# Mutating a nanobody against a plasmid maintenance system killer protein

The nanobody in this tutorial covers a largely helical surface, bordered by loops and an N-terminal strand, where charged and hydrophobic side chains lie close together. This surface belongs to a plasmid maintenance system killer protein from Bacteroidota.

Target sequence: MEIHFKTVKLTNLYALPFDELGKTAYSKEVVLQFKKKIDIMKYVAHINDLKKFSGLNFEKLKGRVYQDCFSIRVNKQYRIIFKELKNGSIAILILELSKHYE

Starting nanobody (VHH): QVQLVESGGGLVQAGGSLRLSCAASGRTSSNYHMAWFRRAPGKEREFVAAINWSDGDTYYTDSVKGRFTISRDHAKNTVSLQMNSLRPEDTAVYYCAAGLRPSVRASPFDSWGQGTRVTVSA

The two are predicted to dock like this:
Amino acid sequence: MEIHFKTVKLTNLYALPFDELGKTAYSKEVVLQFKKKIDIMKYVAHINDLKKFSGLNFEKLKGRVYQDCFSIRVNKQYRIIFKELKNGSIAILILELSKHYE
Amino acid sequence: QVQLVESGGGLVQAGGSLRLSCAASGRTSSNYHMAWFRRAPGKEREFVAAINWSDGDTYYTDSVKGRFTISRDHAKNTVSLQMNSLRPEDTAVYYCAAGLRPSVRASPFDSWGQGTRVTVSA
């Protein structure tokens, strides 16, 4: 799938080596897992193909704030929030790398 | 540009093994990935496995995890797919692909092989 990032910070988190990120709230392991999970999303043709990777815990989010949003897990603490871009081609907009509270 | 040539396809009985090979010619950056995709009759091409050329990190779809192993050989500039415990549902044309890890909106794979046919009989 074609992948787009909501912010420059998310783009850099994917595109730059960890050593080049400057200040970041995320550990090296979280950044590496973020890159790996984005790579998997690029490998598949359709959003529902993400179900073929059980380690992702692909789910559709509920509630008005996350209307039409989905998540996959990076680890026990973090998940990637994203949505489909409906523009005549299948594309994904990455919204957040979000910490699960607890 | 990278040119890719697959080999190792054939007919095998269920439970058997087969090893696919993909020879790459040309040079790529350090952010290079190689992958195997497959297309079964009447179905869309699907992702099977990938490997990061530089660090050796691997990725597998659930249906092949534990049965298939992707590996690289830097000296021969090849990637291989060892397929064990084959099932009839693994019957497909297998394609090798290569590309850079894209930054934004770039396609993940820009080079594709011609395909090699794998048939798994019951």
């Amino acid at each position: 799938m074609e992948i787009h990032f909501k912010t420059v910070k998310l783009t850099n988190l994917y595109a730059l080596p960890f050593d080049e990120l400057g200040k970041t709230a995320y550990s090296k392991e979280v950044v590496l897992q973020f890159k790996k999970k984005i790579d998997i999303m690029k490998y598949v043709a359709h959003i529902n193909d993400l179900k073929k990777f059980s380690g992702l815990n692909f789910e559709k989010l509920k509630g008005r704030v996350y209307q039409d949003c989905f998540s996959i897990r990076v680890n026990k603490q973090y998940r990637i929030i994203f949505k489909e871009l409906k523009n005549g081609s299948i594309a994904i907009l990455i919204l957040e790398l979000s910490k699960h509270y607890e | 540009q990278v040119q890719l040539v697959e080999s190792g396809g054939g007919l095998v009985q269920a439970g058997g093994s087969l090893r696919l090979s993909c020879a790459a010619s040309g040079r790529t950056s350090s952010n290079y990935h190689m992958a195997w995709f497959r297309r079964a009759p009447g179905k869309e091409r699907e992702f099977v496995a990938a490997i990061n050329w530089s660090d050796g990190d691997t990725y597998y779809t659930d249906s092949v995890k534990g049965r298939f192993t992707i590996s690289r050989d830097h000296a021969k500039n090849t990637v291989s797919l060892q397929m064990n415990s084959l099932r009839p549902e693994d019957t497909a044309v297998y394609y090798c692909a290569a590309g850079l890890r894209p930054s934004v909106r770039a396609s993940p794979f820009d080079s594709w092989g011609q395909g090699t046919r794998v048939t798994v009989s019951a």

All structures and effects on binding described here are computed rather than measured. Residues are numbered sequentially along each chain, without an antibody numbering scheme.

In the starting model, the binder's Phe47, Ala50, Tyr59 and Phe109 surround target Tyr43, while binder Asp62 hydrogen-bonds to target Lys52 and Ser54. Each mutant is made from, and compared with, the best design so far, called the reference.

## Val104Thr and Arg105Ser

What happens when two neighboring CDR3 residues become small and polar?

Prediction: The pair is strongly disfavored by the calculation and is dropped.

In the reference, binder Val104 rests against target Phe5 and Thr11, while binder Arg105 only grazes target Glu2 and His4. The mutant cannot be placed reliably on the target, so its contacts are unknown.

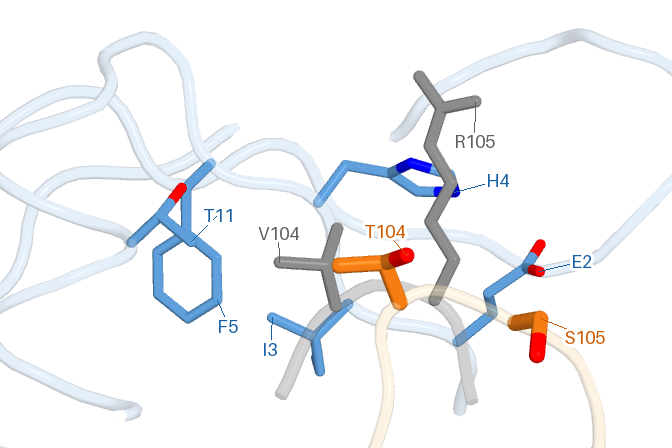
Val104Thr and Arg105Ser, with old side chains in gray, new ones in orange, and target Glu2, His4, Phe5 and Thr11 in blue. Throughout, dashed lines are the polar contacts of just the one model drawn; some don't hold up in repeat predictions, and the text doesn't count them.

## Arg101Lys and Phe109Leu

How does CDR3 respond to exchanging one cation for another, and an aromatic ring for leucine?

Prediction: These mutations are predicted to weaken binding greatly, and the reference stays.

Binder Arg101 forms a salt bridge with target Asp39, and binder Phe109 lies against target Tyr43. No dependable arrangement emerges for the mutant. Charge and hydrophobicity are both conserved, so shape may matter at one or both positions.

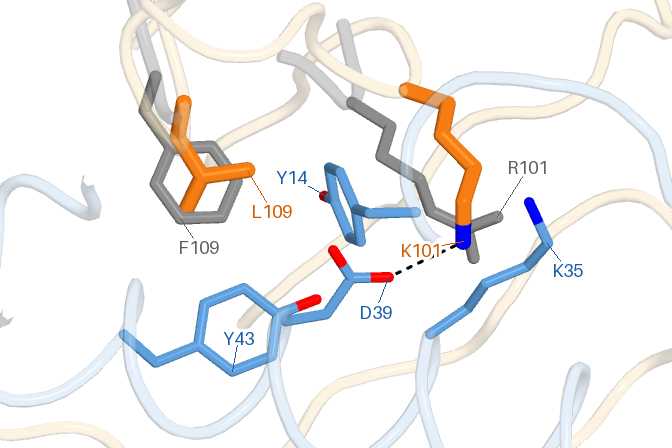
Arg101Lys and Phe109Leu near target Asp39 and Tyr43.

## Val104Thr

What does threonine at binder position 104 do by itself?

Prediction: The calculation disfavors it, though less than the earlier pair, and it is not kept.

Threonine resembles valine in shape but replaces a methyl group with a hydroxyl. The mutant's binding mode is uncertain, but a polar group plausibly suits the patch at target Phe5 and Thr11 less well than valine does.

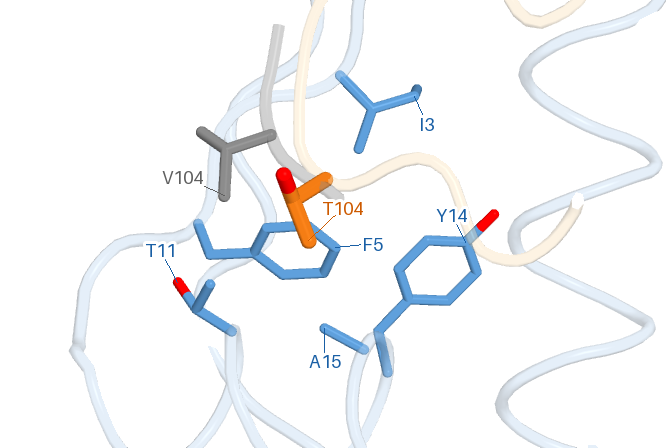
Val104Thr beside target Ile3, Phe5, Thr11 and Tyr14.

## Pro102Val

What follows from replacing this CDR3 proline with valine?

Prediction: Computed binding is essentially unchanged, so the reference keeps its proline.

Binder Pro102 only brushes target Tyr14 and Lys42, and valine makes no lasting contact. There seems to be little to lose in this exchange.

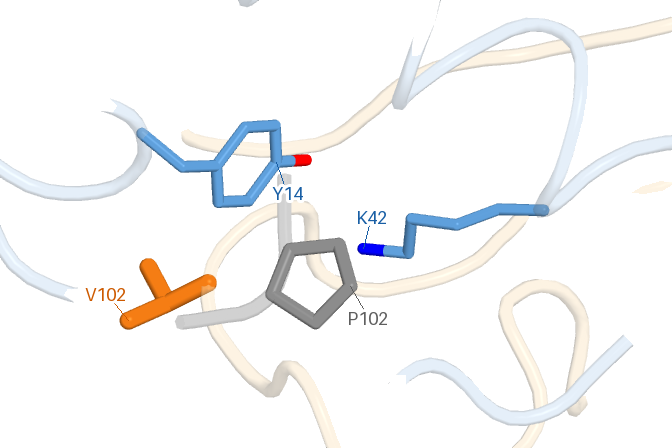
Pro102Val with target Tyr14 and Lys42.

## His33Tyr and Pro108Gln

How does a larger ring in CDR1 fare alongside glutamine in CDR3?

Prediction: Binding is predicted to weaken sharply, and both mutations are discarded.

Binder His33 touches target Asp39 and hydrogen-bonds to target Tyr43, while binder Pro108 sits against target Lys42. The mutant yields no trustworthy complex. Crowding by the tyrosine and a change in CDR3 shape are both possible causes.

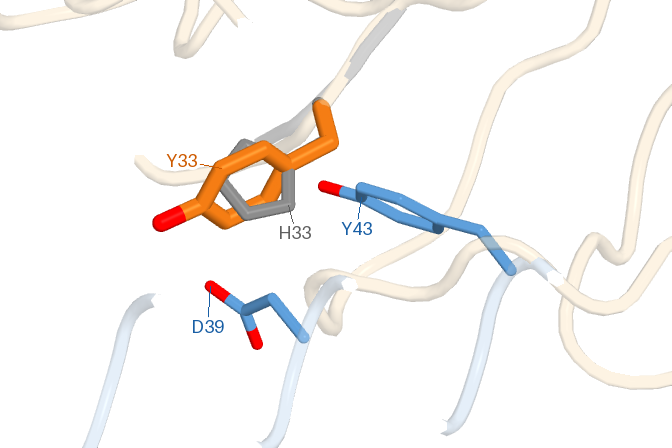
His33Tyr, overlaid on the reference pose, near target Asp39 and Tyr43.

## Pro108Leu

What if binder position 108 alone changes, this time to leucine?

Prediction: Leucine is heavily disfavored by the calculation, so proline remains.

Proline's contact with target Lys42 has no clear counterpart, because the mutant's placement is unresolved. Since leucine is also nonpolar, the result suggests a need for proline's compactness or its restraint on the backbone.

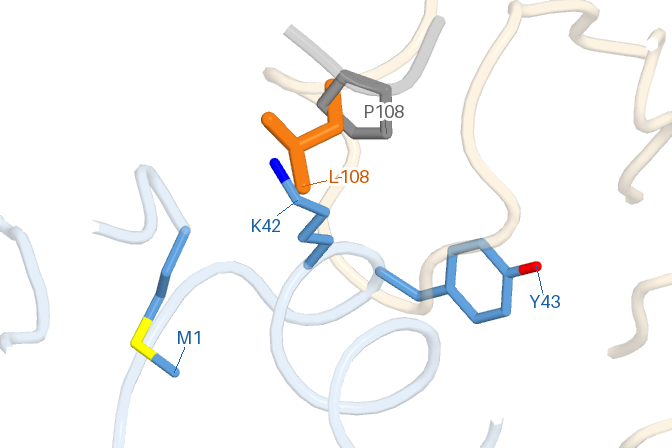
Pro108Leu, superimposed on the reference pose, with target Lys42 and Tyr43.

## Arg105Tyr and Pro108Asp

What comes of removing a positive charge from CDR3 and adding a negative one?

Prediction: This mutant is predicted to weaken binding substantially and is set aside.

Aspartate might seem a natural partner for target Lys42, but no convincing complex forms in the model. Binder Arg105 has only glancing contacts, so losing Pro108 is a plausible cause, although this pair cannot establish that.

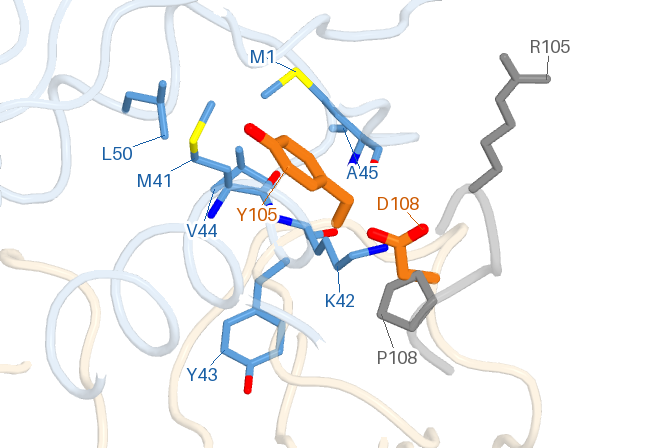
Arg105Tyr and Pro108Asp, laid onto the reference pose, near target Met1, Lys42 and Tyr43.

## Tyr59Val

What happens when a large aromatic residue in CDR2 shrinks to valine?

Prediction: The mutation is predicted to strengthen binding greatly, and this mutant becomes the reference.

Binder Tyr59 lies against target Lys36, Ile40 and Tyr43. Valine keeps the contact with Ile40 and meets target Phe53, while binder Pro108 gains contact with target Tyr43. A short, branched side chain probably fits this hydrophobic patch better and may let nearby residues settle closer.

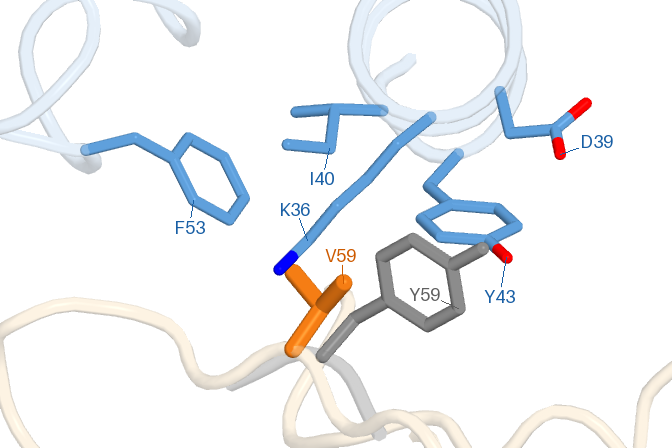
Tyr59Val among target Lys36, Ile40, Tyr43 and Phe53.

## Ser103Arg and Pro108Tyr

How does the new reference respond to two larger side chains in CDR3?

Prediction: The calculation strongly disfavors the pair, and neither is carried forward.

Binder Ser103 makes a backbone hydrogen bond with target Lys42, whereas arginine finds no stable partner. Binder Tyr108 keeps proline's contacts with target Lys42 and Tyr43 and adds Asp39, but binder His33 loses its packing against Tyr43. The extra bulk may disturb the surrounding fit.

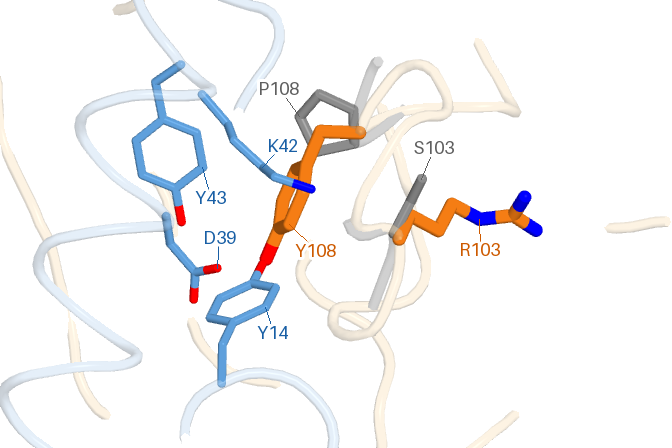
Ser103Arg and Pro108Tyr with target Tyr14, Asp39, Lys42 and Tyr43.

## Asp55Ser and Val59Tyr

What if CDR2 loses an acidic group and regains its tyrosine?

Prediction: Much weaker binding is predicted, so the reference stands.

Neither aspartate nor serine at binder position 55 holds a contact with the target. Binder Tyr59 returns to target Lys36, Ile40 and Tyr43 and gives up Phe53. Given the earlier single mutation, this reversal is the likelier cause.

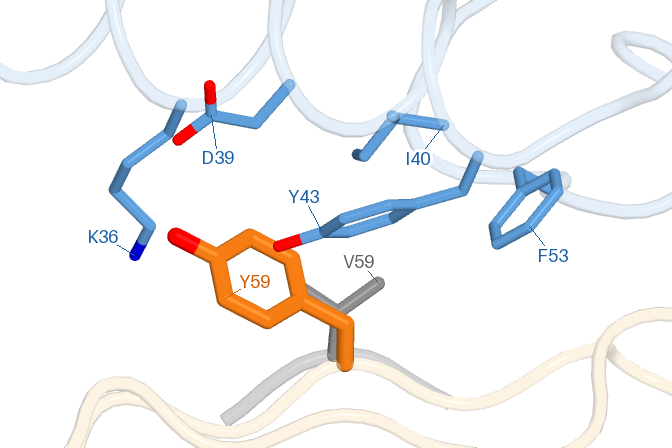
Val59Tyr beside target Lys36, Ile40, Tyr43 and Phe53.

## His33Asp

What does a negative charge do at this CDR1 position?

Prediction: It is predicted to weaken binding, and histidine stays.

Aspartate preserves the hydrogen bond to target Tyr43 but lacks histidine's packing against that ring. It also sits close to target Asp39, where repulsion between like charges probably adds to the cost.

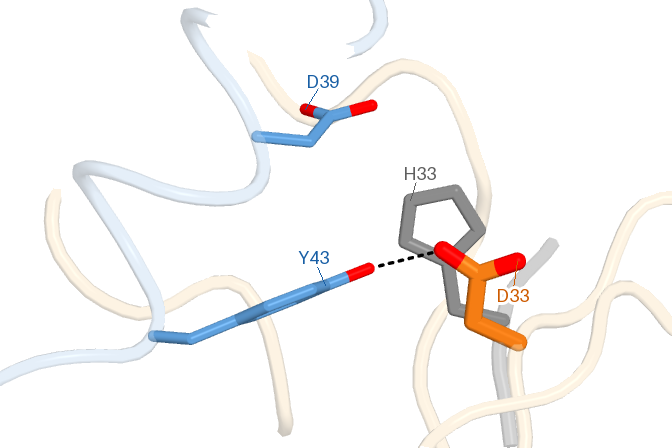
His33Asp next to target Asp39 and Tyr43.

## Tyr32Asn and Arg105Asn

How do asparagines fare at these CDR1 and CDR3 positions?

Prediction: The calculation shows no clear preference, and the reference is retained.

Binder Tyr32 skims target Asp39, and binder Arg105 skims target Glu2 and Lys42. Neither asparagine engages the target consistently. Binder His33 also loses its hydrogen bond to target Tyr43, and the contacts do not explain why this costs so little.

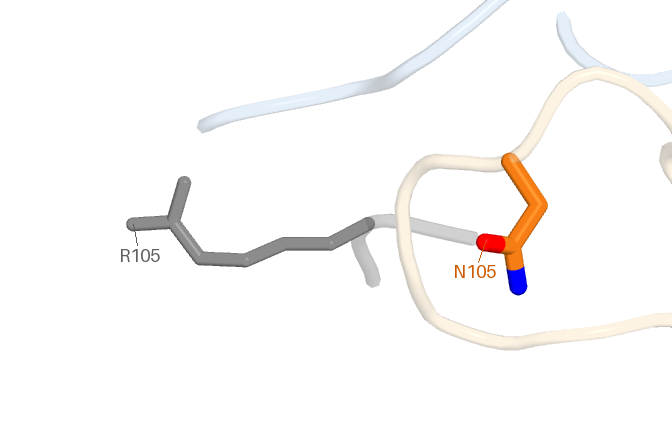
Arg105Asn, with the reference binder overlaid on the mutant's pose and no target residue near enough to show.

## Phe109Tyr

What difference does one added hydroxyl make in CDR3?

Prediction: Tyrosine is strongly disfavored by the calculation and is not adopted.

Binder Phe109 presses against target Tyr43, while the mutant has no well-defined position on the target. The site may lack either room or a hydrogen-bond partner for the hydroxyl.

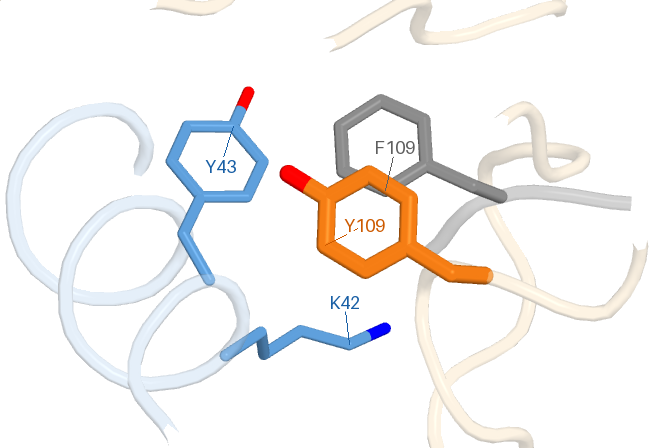
Phe109Tyr near target Lys42 and Tyr43.

## Val59Tyr and Ser103Asn

What happens when tyrosine returns to CDR2 together with asparagine in CDR3?

Prediction: The combination is predicted to weaken binding markedly, leaving the reference in place.

Binder Tyr59 again trades target Phe53 for Lys36 and Tyr43, and binder Thr61 loses its own contact with Phe53. Binder Asn103 only grazes target Tyr14 and Lys42, without serine's backbone hydrogen bond. Either mutation could contribute.

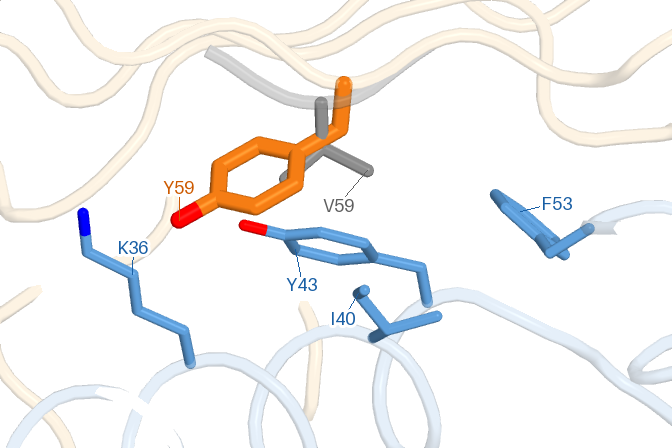
Val59Tyr with target Lys36, Ile40, Tyr43 and Phe53.

## Asn52Tyr and Gly99Glu

What comes of adding an aromatic ring to CDR2 and an acidic group to CDR3?

Prediction: The pair is favored by the calculation, and both mutations enter the reference.

Neither original residue has a persistent target contact. Binder Tyr52 now lies against target Lys36 and Asp39 and hydrogen-bonds to the latter. Binder Glu99 forms a salt bridge with target Lys42, though it also approaches the like-charged Asp39.

Elsewhere, binder Tyr32 gains packing against target Asp39, binder Asp55 a salt bridge with target Lys36, and binder Val104 a backbone hydrogen bond with target Ile3. Binder Glu46 loses its salt bridge with target Lys52, and binder Pro108 its contact with target Tyr43. The gains apparently outweigh the losses, but neither mutation can be credited alone.

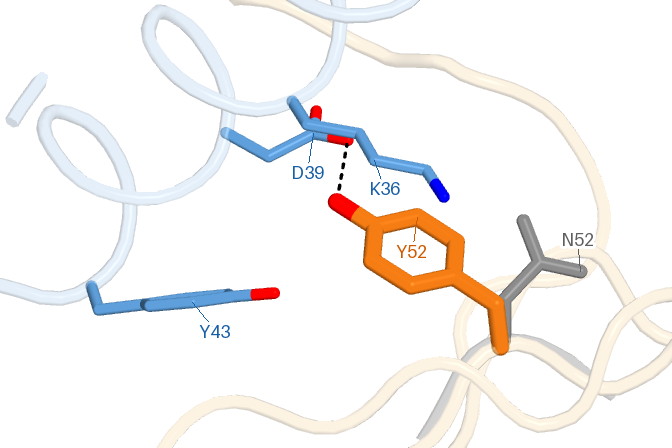
Asn52Tyr beside target Lys36, Asp39 and Tyr43.

## His33Asp and Asp57Ser

What if CDR1 gains an aspartate while CDR2 loses one?

Prediction: Binding is predicted to weaken greatly, and the mutant is dropped.

Binder Asp33 loses histidine's contacts with target Tyr43 and brings negative charge near target Asp39. At binder position 57, a salt bridge with target Lys36 becomes a hydrogen bond. Binder Tyr32 and Tyr52 also lose their hydrogen bonds to Asp39. New contacts, including a salt bridge from binder Arg101 to Asp39, do not appear to compensate.

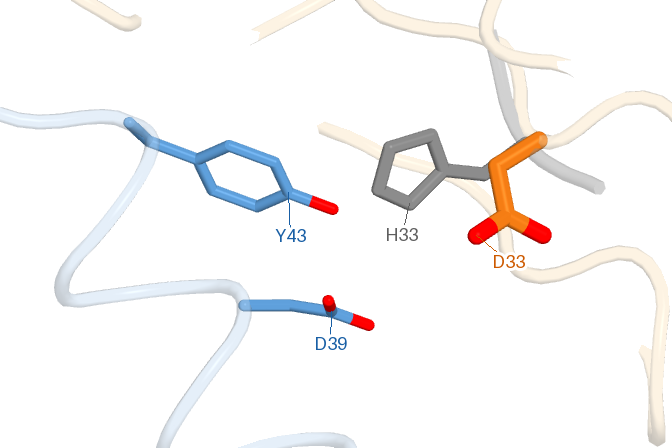
His33Asp with target Asp39 and Tyr43.

## Ser103Ile and Val104Pro

How does CDR3 fare with isoleucine and proline side by side?

Prediction: Computed binding stays about level, and the reference is unchanged.

Binder Ile103 keeps the backbone hydrogen bond with target Lys42. Binder Pro104, which has no backbone NH, loses valine's hydrogen bond and packing with target Ile3 but still covers target Phe5 and Tyr14. That nonpolar contact may be what matters most here.

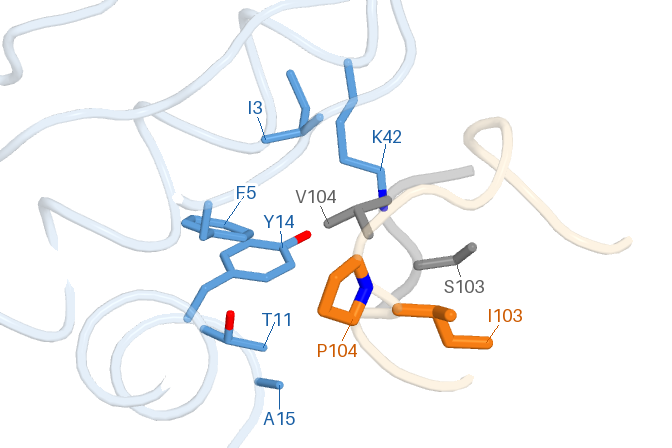
Ser103Ile and Val104Pro near target Ile3, Phe5, Tyr14 and Lys42.

## What this target wants from a binder

The best design carries Asn52Tyr, Tyr59Val and Gly99Glu. It is predicted to bind much more strongly than the start, with a confidently modelled interface.

Final sequence: QVQLVESGGGLVQAGGSLRLSCAASGRTSSNYHMAWFRRAPGKEREFVAAIYWSDGDTVYTDSVKGRFTISRDHAKNTVSLQMNSLRPEDTAVYYCAAELRPSVRASPFDSWGQGTRVTVSA

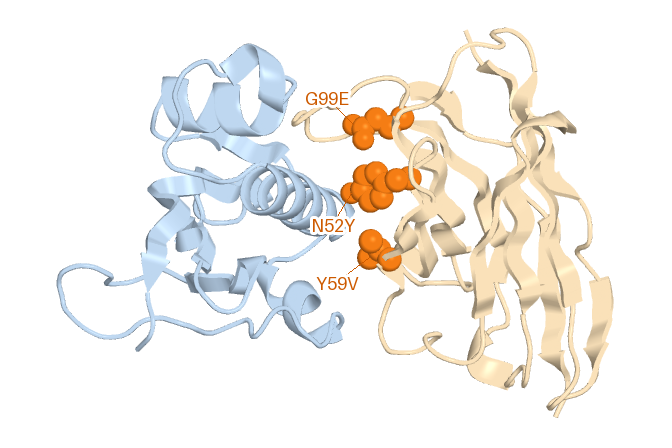
The final complex, with the target in pale blue, the binder in pale orange, and Asn52Tyr, Tyr59Val and Gly99Glu as orange spheres.

The predictions favor a snug, mostly hydrophobic center over target Ile40, Tyr43 and Phe53, supplied by binder His33, Phe47, Ala50, Val59 and Phe109. The clearest gain comes from compact valine at position 59. Nearby, they favor binder Pro108 against target Lys42, and a small nonpolar residue at binder position 104 against target Phe5 and Tyr14.

Around this center, binder Tyr52 and Glu99 are favored as a pair, reaching target Asp39 and Lys42. Binder Asp55 and Asp57 meet the charge of target Lys36. Binder Asp62 retains its hydrogen bonds to target Lys52 and Ser54, although no mutant tests it.

The predictions argue against tyrosine at binder positions 59 and 109, aspartate at 33, threonine at 104, and replacing Pro108. On this surface, even one added hydroxyl can greatly weaken predicted binding.